Changing a nanobody against a Hoeflea DUF3253 protein

The target is a DUF3253 domain-containing protein from an unclassified Hoeflea, possibly just one domain of it.

Target sequence: MLRTVILELLAARAPGKSISPSEAARTLAGSDERQWSRLMKPLRAVAVEMAKAGELEMRRKNKVVDASSFRGVYRLALPASAPPVPVPADR

Starting nanobody sequence: QVQLVESGGGLVQAGGSLRLSCAASGSRLRLYYVGWYRQAPGKQRELVAAINAFGDTTYADSVKGRFTLSRDNAKNTVYLQMNSLKPEDTAVYYCNVEILEDYWGQGTQVTVSS

In silico complex, binder last:
């Protein structure tokens, strides 16, 4: 599940730091760009839903952006002021 | 932290079989791309086999049809079944996962005598 991987990677990142969607995609699919690039669109869709639910922030150039109205390169981070989001049990 | 432990190596005659295991702690391998690599003395480390989060496997041409990668999610372990072993398969075998950074096991020696 893409959401679970995003949460695990954010939890593994140093506090306050972000991850890129390509980092998440490579973690799932490997280093072959033809394979991991296919995940970029579904990753963005999942990230938008997570941002709407308050589970992460989407950032551009280190500034939080509105998930529904931005374009271009983005990163994912845990919300700076939100309480820790529990990582769901998953298999 | 993520830890990987390889096991199952040893000395085997050509034509024989070994099954390598890579057990993980600190992360669930089912979520990630996991690779088996090998390094023979004086050679560069090379990818042997890999499995992605979707269960798709890839193999180096030199091992196709002889090696089979599998995953046991309940044991958080990835296996490499090596059949029809040849002396050129002699190497230290490592498992690897990249979760923001690369994690490697300590390696397990496979020696195939002719």
């Amino acid at each position: 599940m893409l959401r679970t991987v995003i949460l695990e990677l954010l939890a593994a990142r140093a506090p306050g730091k972000s991850i890129s969607p390509s980092e998440a995609a490579r973690t799932l699919a490997g280093s072959d760009e033809r394979q991991w690039s296919r995940l970029m669109k579904p990753l963005r869709a999942v990230a938008v839903e997570m941002a709407k639910a308050g589970e992460l922030e989407m950032r551009r150039k280190n500034k939080v952006v509105d998930a529904s109205s931005f374009r271009g390169v983005y990163r994912l981070a845990l919300p700076a002021s939100a309480p820790p989001v529990p990582v769901p049990a998953d298999r | 932290q993520v830890q990987l432990v390889e096991s199952g190596g040893g000395l085997v005659q050509a034509g024989g079989s070994l099954r390598l295991s890579c057990a993980a702690s600190g992360s669930r391998l089912r979520l990630y791309y996991v690779g088996w690599y090998r390094q023979a003395p004086g050679k560069q480390r090379e990818l042997v086999a890999a499995i992605n989060a979707f269960g798709d496997t890839t193999y180096a041409d030199s091992v196709k049809g002889r090696f089979t990668l599998s995953r046991d999610n309940a044991k958080n372990t990835v296996y490499l079944q090596m059949n029809s072993l040849k002396p050129e398969d002699t190497a230290v075998y490592y498992c690897n996962v990249e979760i923001l950074e690369d994690y490697w096991g300590q390696g397990t020696q496979v020696t195939v005598s002719s």

Every structure and binding outcome here is a computed prediction, and none comes from an experiment.

The first step makes Arg28Pro and Tyr33Arg in the binder's CDR1 loop (numbering is sequential along each chain). The starting design has no reliable pose, so neither old residue has known contacts. True or false: this variant is predicted to bind less tightly than the starting design. True. Its placement is also uncertain, leaving no contacts to explain the loss. The starting design remains the parent sequence, the best so far and the base for the next change.

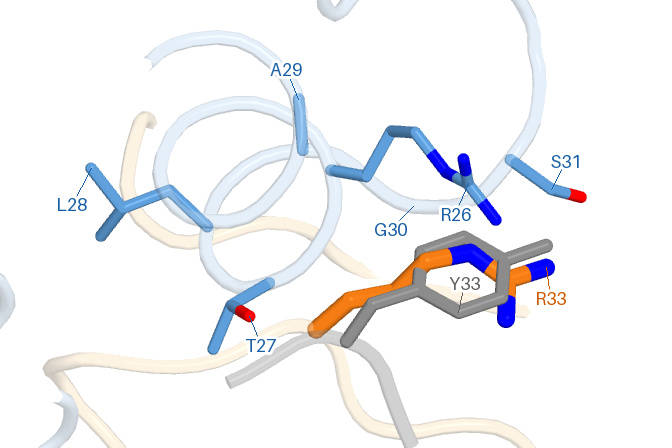
Binder Tyr33Arg near target Arg26 to Ser31, with the old side chain gray, the new one orange and target residues blue. These views use one predicted model apiece and draw its polar contacts as dashes; the text counts only contacts that most of the models share.

The next step pairs Tyr32Phe in CDR1 with Ala53Ser in CDR2, again with no known contacts to go on. Does predicted binding rise? No, it falls. One hydroxyl is removed and another added, but without a dependable pose neither can be blamed. Both changes are dropped.

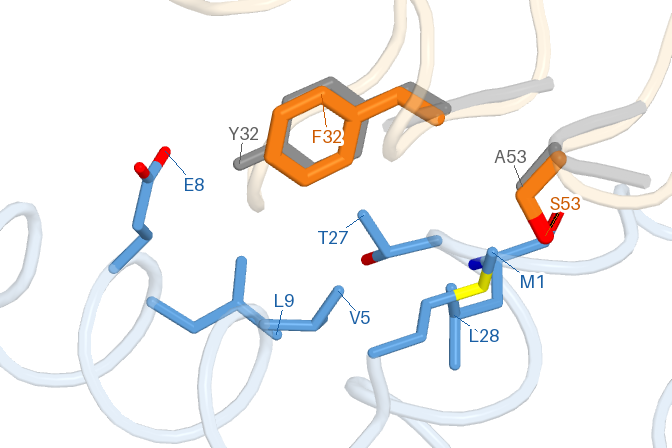
Binder Tyr32Phe and Ala53Ser near target Met1, Val5, Glu8, Leu9, Thr27 and Leu28.

Suppose you can afford only variants that improve predicted binding. Does Leu31Met, at another CDR1 position with unknown contacts, qualify? It does; predicted binding goes up, and the binder now adopts a credible pose. Met31 itself makes no lasting contact with the target, so its flexible, unbranched side chain may act indirectly, by helping the loop settle. This variant becomes the parent sequence.

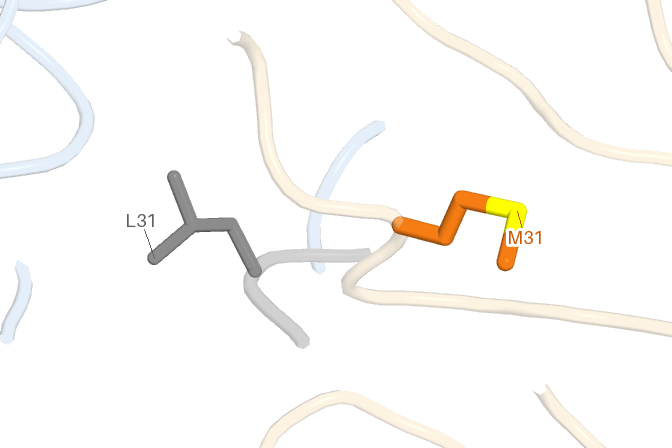
Binder Leu31Met, with the old binder laid onto the new pose and no target residue close enough to draw.

Next door in CDR1, Arg30 has no consistent contact with the target. What happens to predicted binding when the binder carries Arg30Ser? It deteriorates sharply, and the pose becomes uncertain. Direct contacts do not explain this, though the arginine might support the loop or supply useful charge near acidic target residues. Arg30 stays.

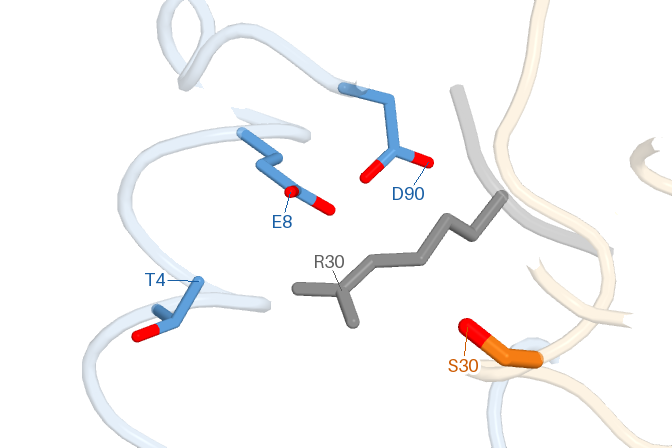
Binder Arg30Ser, laid onto the parent's pose, near target Thr4, Glu8 and Asp90.

The binder's Arg28, also in CDR1, rests against Val87 near the end of the target chain. In which direction does Arg28Ser push predicted binding? Steeply downward, with no reliable pose left. Serine is probably too short to replace the packing of arginine's long side chain, and it lacks the charge. The earlier proline variant also removed both features, though alongside another change. Arg28 is kept.

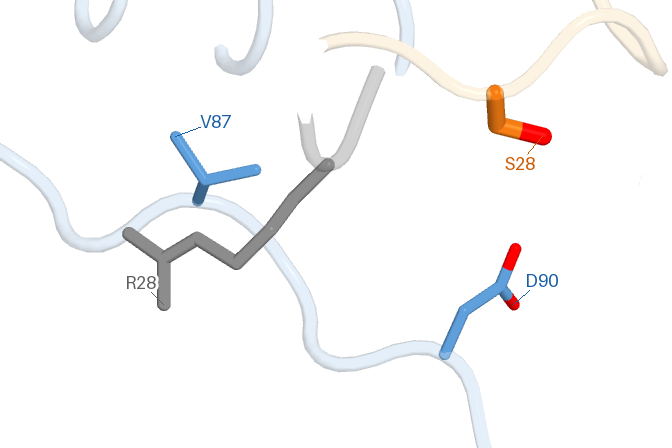
Binder Arg28Ser, laid onto the parent's pose, near target Val87 and Asp90.

The following step combines Tyr32Phe and Tyr33Asp. Binder Tyr32 lies against target Val5, Thr27 and Leu28 and hydrogen-bonds to Glu8. Binder Tyr33 covers target Ala29 and Gly30, while its backbone bonds to that of Thr27. Is this variant a predicted improvement? No, it is a large regression, and it cannot be placed with confidence. Phenylalanine lacks the hydroxyl that could bond to Glu8, and aspartate trades a broad ring for a small charged group. Either or both could be responsible, and the parent sequence stands.

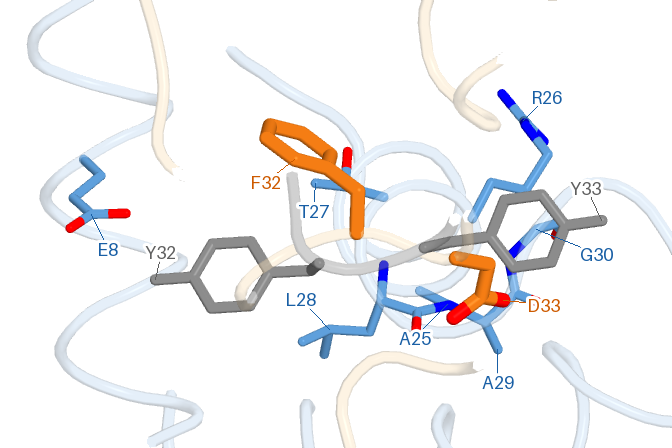
Binder Tyr32Phe and Tyr33Asp, laid onto the parent's pose, near target Glu8 and Ala25 to Gly30.

In CDR3, the binder's Glu98 leans on target Arg26 and forms a salt bridge with it. True or false: Glu98Ser weakens predicted binding. False; it is roughly equal. Ser98 only grazes target Arg26, Thr27, Gly30 and Ser31, while binder Phe54 gains a contact with target Leu2. The salt bridge seems dispensable, perhaps because pairing the charges barely repays the cost of taking them from water. With no gain, the change is set aside.

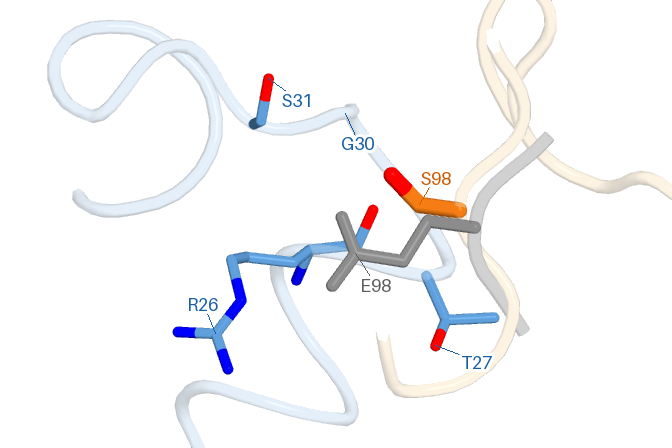
Binder Glu98Ser near target Arg26, Thr27, Gly30 and Ser31.

Back in CDR1, Leu29Pro comes with Tyr33Asp. Binder Leu29 touches Glu8 and Ala12 on a target helix, and Tyr33 has its backbone bond to target Thr27 and its contacts with Ala29 and Gly30. Can you tell whether predicted binding rises? It falls a long way, and the pose is no longer trustworthy. Proline may distort the loop, but Tyr33Asp appeared in another heavy loss and could account for this one too. Neither is kept.

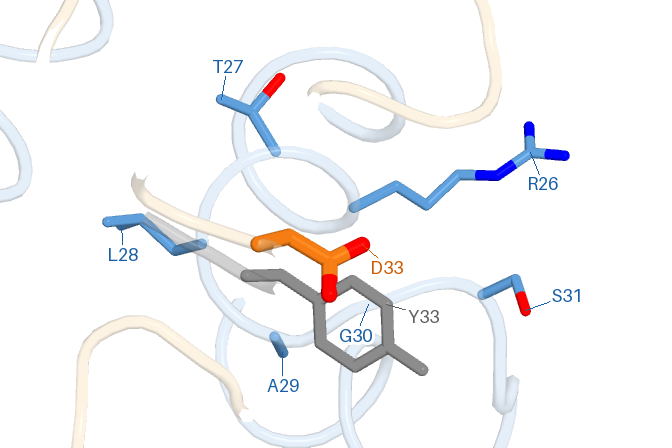
Binder Tyr33Asp near target Arg26 to Ser31.

Now consider Asn52Trp in CDR2 with Leu100Ile in CDR3. Binder Asn52 just brushes target Leu28 and Ala29. Binder Leu100 nestles against target Leu9, Ile19 and Glu23, and its backbone hydrogen-bonds to Thr27. On a budget reserved for predicted gains, does this pair qualify? It does not; predicted binding drops heavily, and no clear pose emerges. Tryptophan may be too bulky, or isoleucine, which branches closer to the backbone, may fit leucine's site poorly. The step cannot separate these possibilities, and both changes are discarded.

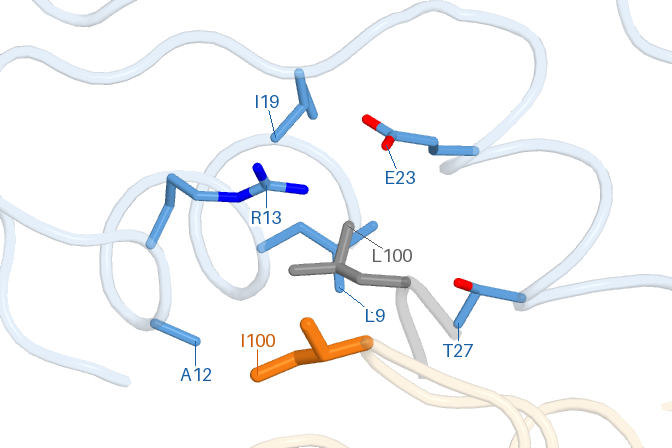
Binder Leu100Ile, laid onto the parent's pose, near target Leu9, Ala12, Arg13, Ile19, Glu23 and Thr27.

Glu98Leu and Ile99Tyr alter neighbors in CDR3. Binder Glu98 holds the salt bridge to target Arg26, whereas Ile99 scarcely reaches target Leu9 and Thr27. What happens to predicted binding? It improves. Leu98 lies against target Arg26, Gly30 and Ser31, and Tyr99 packs against Glu8 and Leu9 while hydrogen-bonding to Glu8. Binder Tyr32 also gains packing against Glu8 as Leu29 loses it. Fuller coverage of the surface probably outweighs the lost salt bridge, though neither change can take sole credit. Both enter the parent sequence.

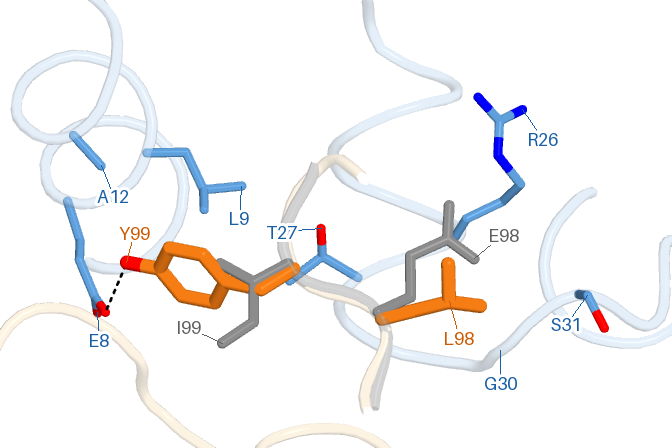
Binder Glu98Leu and Ile99Tyr near target Glu8, Leu9, Ala12, Arg26, Thr27, Gly30 and Ser31.

In CDR2, binder Asn52 still makes only glancing contact with target Leu28 and Ala29. Which way does Asn52Arg push predicted binding? Nowhere; it stays about where it was. Arg52 hydrogen-bonds to the backbone of target Ala29 and touches Ala29 and Gln35. Restraining such a flexible side chain may cost as much as these contacts provide. The parent sequence keeps Asn52.

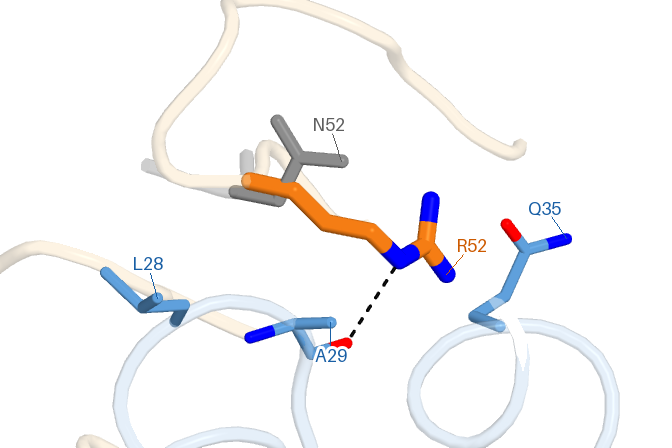
Binder Asn52Arg near target Leu28, Ala29 and Gln35.

Further along CDR2, binder Asp56 has no stable partner on the target. Does Asp56Ser improve predicted binding? No, it is neither better nor worse. Serine also stays clear of the target, suggesting that this charge matters little to the interface. The change is not adopted.

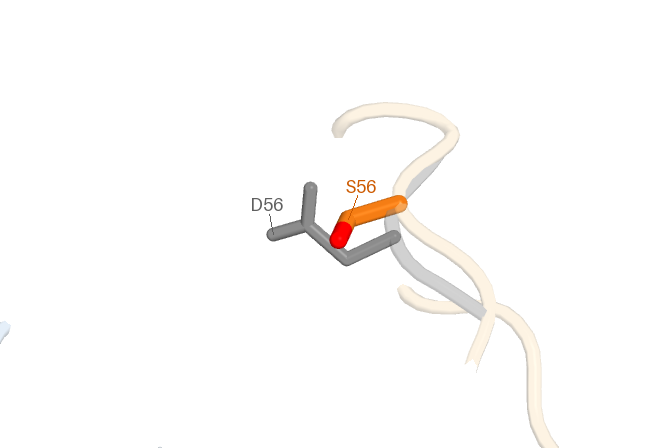
Binder Asp56Ser, with no target residue close enough to draw.

Another CDR1 step joins Arg30Asn and Tyr32Arg. In the current parent, binder Arg30 touches target Glu8, while Tyr32 contacts Val5, Glu8, Thr27 and Leu28 and hydrogen-bonds to Glu8. True or false: the variant is expected to bind less tightly. True, and by a wide margin, with no convincing pose. Arginine at position 32 could pair with Glu8 but probably cannot replace a ring against the nonpolar side chains. Losing Arg30 was already costly with serine, so either change might suffice. Both are rejected.

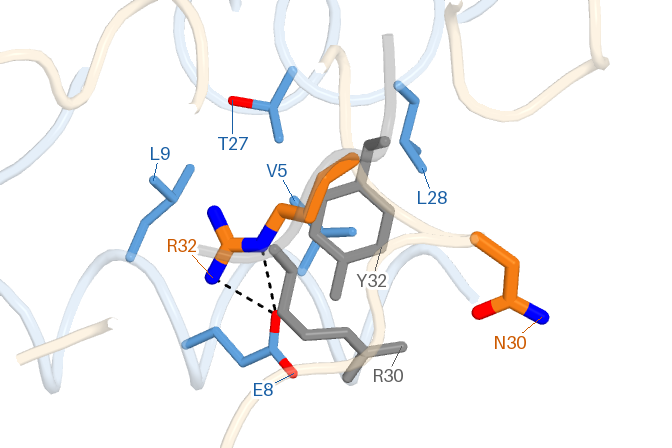
Binder Tyr32Arg and Arg30Asn near target Val5, Glu8, Leu9, Thr27 and Leu28.

Next come Tyr33Gly in CDR1 and Phe54Ile in CDR2. Binder Tyr33 still bonds to the backbone of target Thr27 and covers Ala29 and Gly30, and Phe54 sits against target Met1 and Leu39. Does predicted binding rise? No, it falls steeply, and the placement becomes unreliable. Glycine removes a packing surface and loosens the backbone, while isoleucine may not span the two hydrophobic residues as phenylalanine does. Their shares of the loss are unknown, and both rings stay.

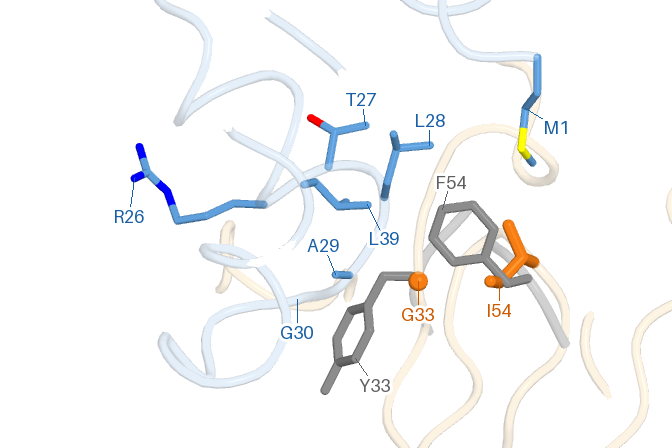
Binder Phe54Ile and Tyr33Gly, laid onto the parent's pose, near target Met1, Arg26 to Gly30 and Leu39.

In CDR3, binder Tyr99 lies against target Glu8 and Leu9 and hydrogen-bonds to Glu8. If you can pay only for predicted improvements, does Tyr99Val make the cut? No; predicted binding goes down. Val99 hardly reaches target Leu9 and Thr27, much like the original isoleucine. Binder Leu98 loses its contact with target Gly30, and Leu100 loses its backbone bond to Thr27. New contacts, from binder Tyr32 to target Met1 and from Leu100 to Glu23, evidently do not compensate. This single change suggests that tyrosine's reach and hydroxyl help seat the whole loop, and Tyr99 stays.

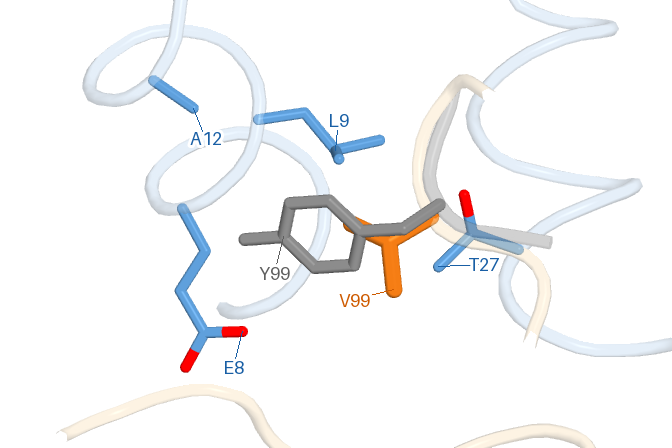
Binder Tyr99Val near target Glu8, Leu9, Ala12 and Thr27.

Leu29Ile in CDR1 arrives with Asp102Glu in CDR3. Neither old residue keeps up a contact with the target in the current parent. What becomes of predicted binding? It improves. The new residues make no persistent contact either, so the interface does not explain the gain. One or both may subtly adjust loop shape. The pair joins the parent sequence.

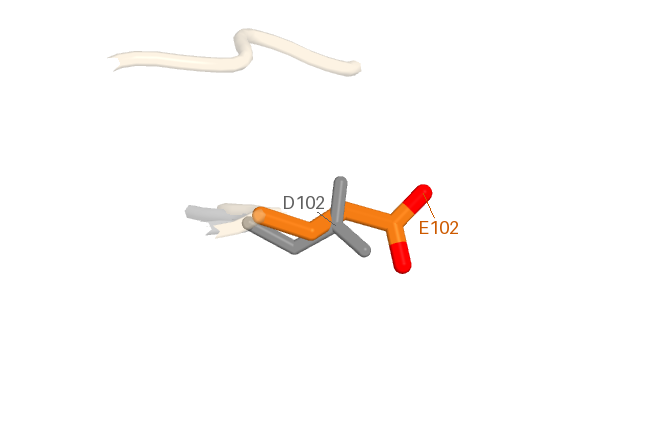
Binder Asp102Glu, with no target residue close enough to draw.

Tyr33Leu and Tyr99Gln replace a ring in each of CDR1 and CDR3. Binder Tyr33 contacts target Ala29 and Gly30 and bonds to the Thr27 backbone, while Tyr99 packs against Glu8 and Leu9 and bonds to Glu8. In which direction do they push predicted binding? Far downward, leaving the pose in doubt. Leucine is still hydrophobic and glutamine can still hydrogen-bond, but neither offers a flat aromatic surface. That fits the other replacements at these positions, although either change could dominate. Neither is carried forward.

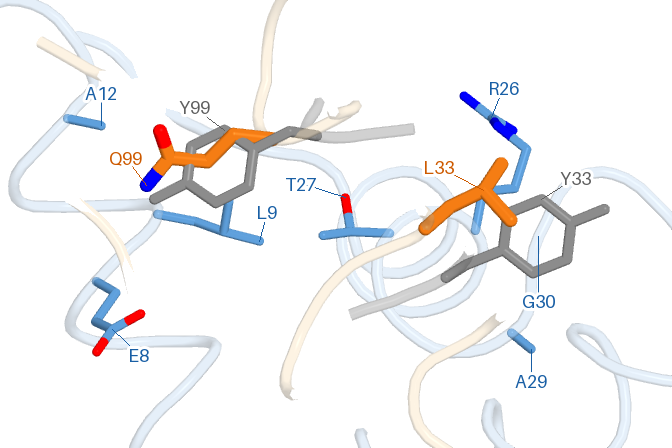
Binder Tyr33Leu and Tyr99Gln near target Glu8, Leu9, Ala12, Arg26, Thr27, Ala29 and Gly30.

The best design overall carries Leu29Ile, Leu31Met, Glu98Leu, Ile99Tyr and Asp102Glu. It is predicted to bind far better than the starting design, with moderate confidence in its interface.

Final nanobody sequence: QVQLVESGGGLVQAGGSLRLSCAASGSRIRMYYVGWYRQAPGKQRELVAAINAFGDTTYADSVKGRFTLSRDNAKNTVYLQMNSLKPEDTAVYYCNVLYLEEYWGQGTQVTVSS

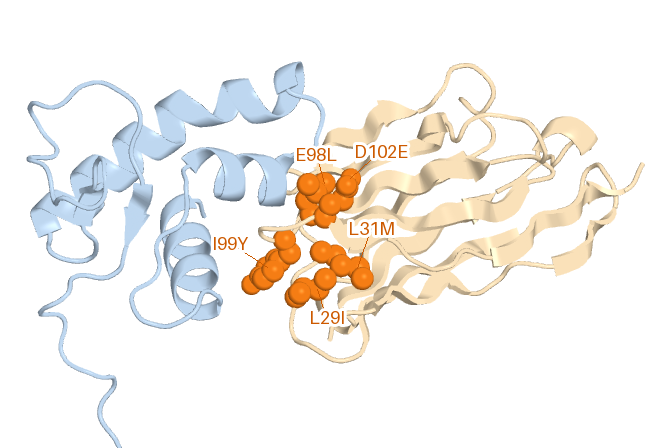
The whole final complex, with the target pale blue, the binder pale orange and side chains that differ from the start as orange spheres.

For this target, the predictions favor aromatic and hydrophobic side chains secured by a few hydrogen bonds. Binder positions 32 and 99 suit tyrosine, which can both bond to target Glu8 and pack beside it, with Tyr32 against Val5, Thr27 and Leu28, and Tyr99 against Leu9. Binder Tyr33 and Leu98 cover the target's Ala29 to Ser31 stretch, Phe54 meets Met1 and Leu39, and Leu100 meets Leu9 and Ile19. The backbones of binder Tyr33 and Leu100 bond to target Thr27, while the small Ala53 lies against target Leu28 and bonds to its backbone. Most of these residues were changed only in pairs or not at all, so their individual importance is uncertain.

The predictions also favor keeping binder Arg28, Arg30 and Met31, which matter more than their contacts suggest. They argue against shortening those arginines to serine, shrinking Tyr99 or giving up the other interface rings. A salt bridge to target Arg26 appears optional, and neither extra contacts from binder position 52 nor removing the charge at position 56 brings a predicted gain.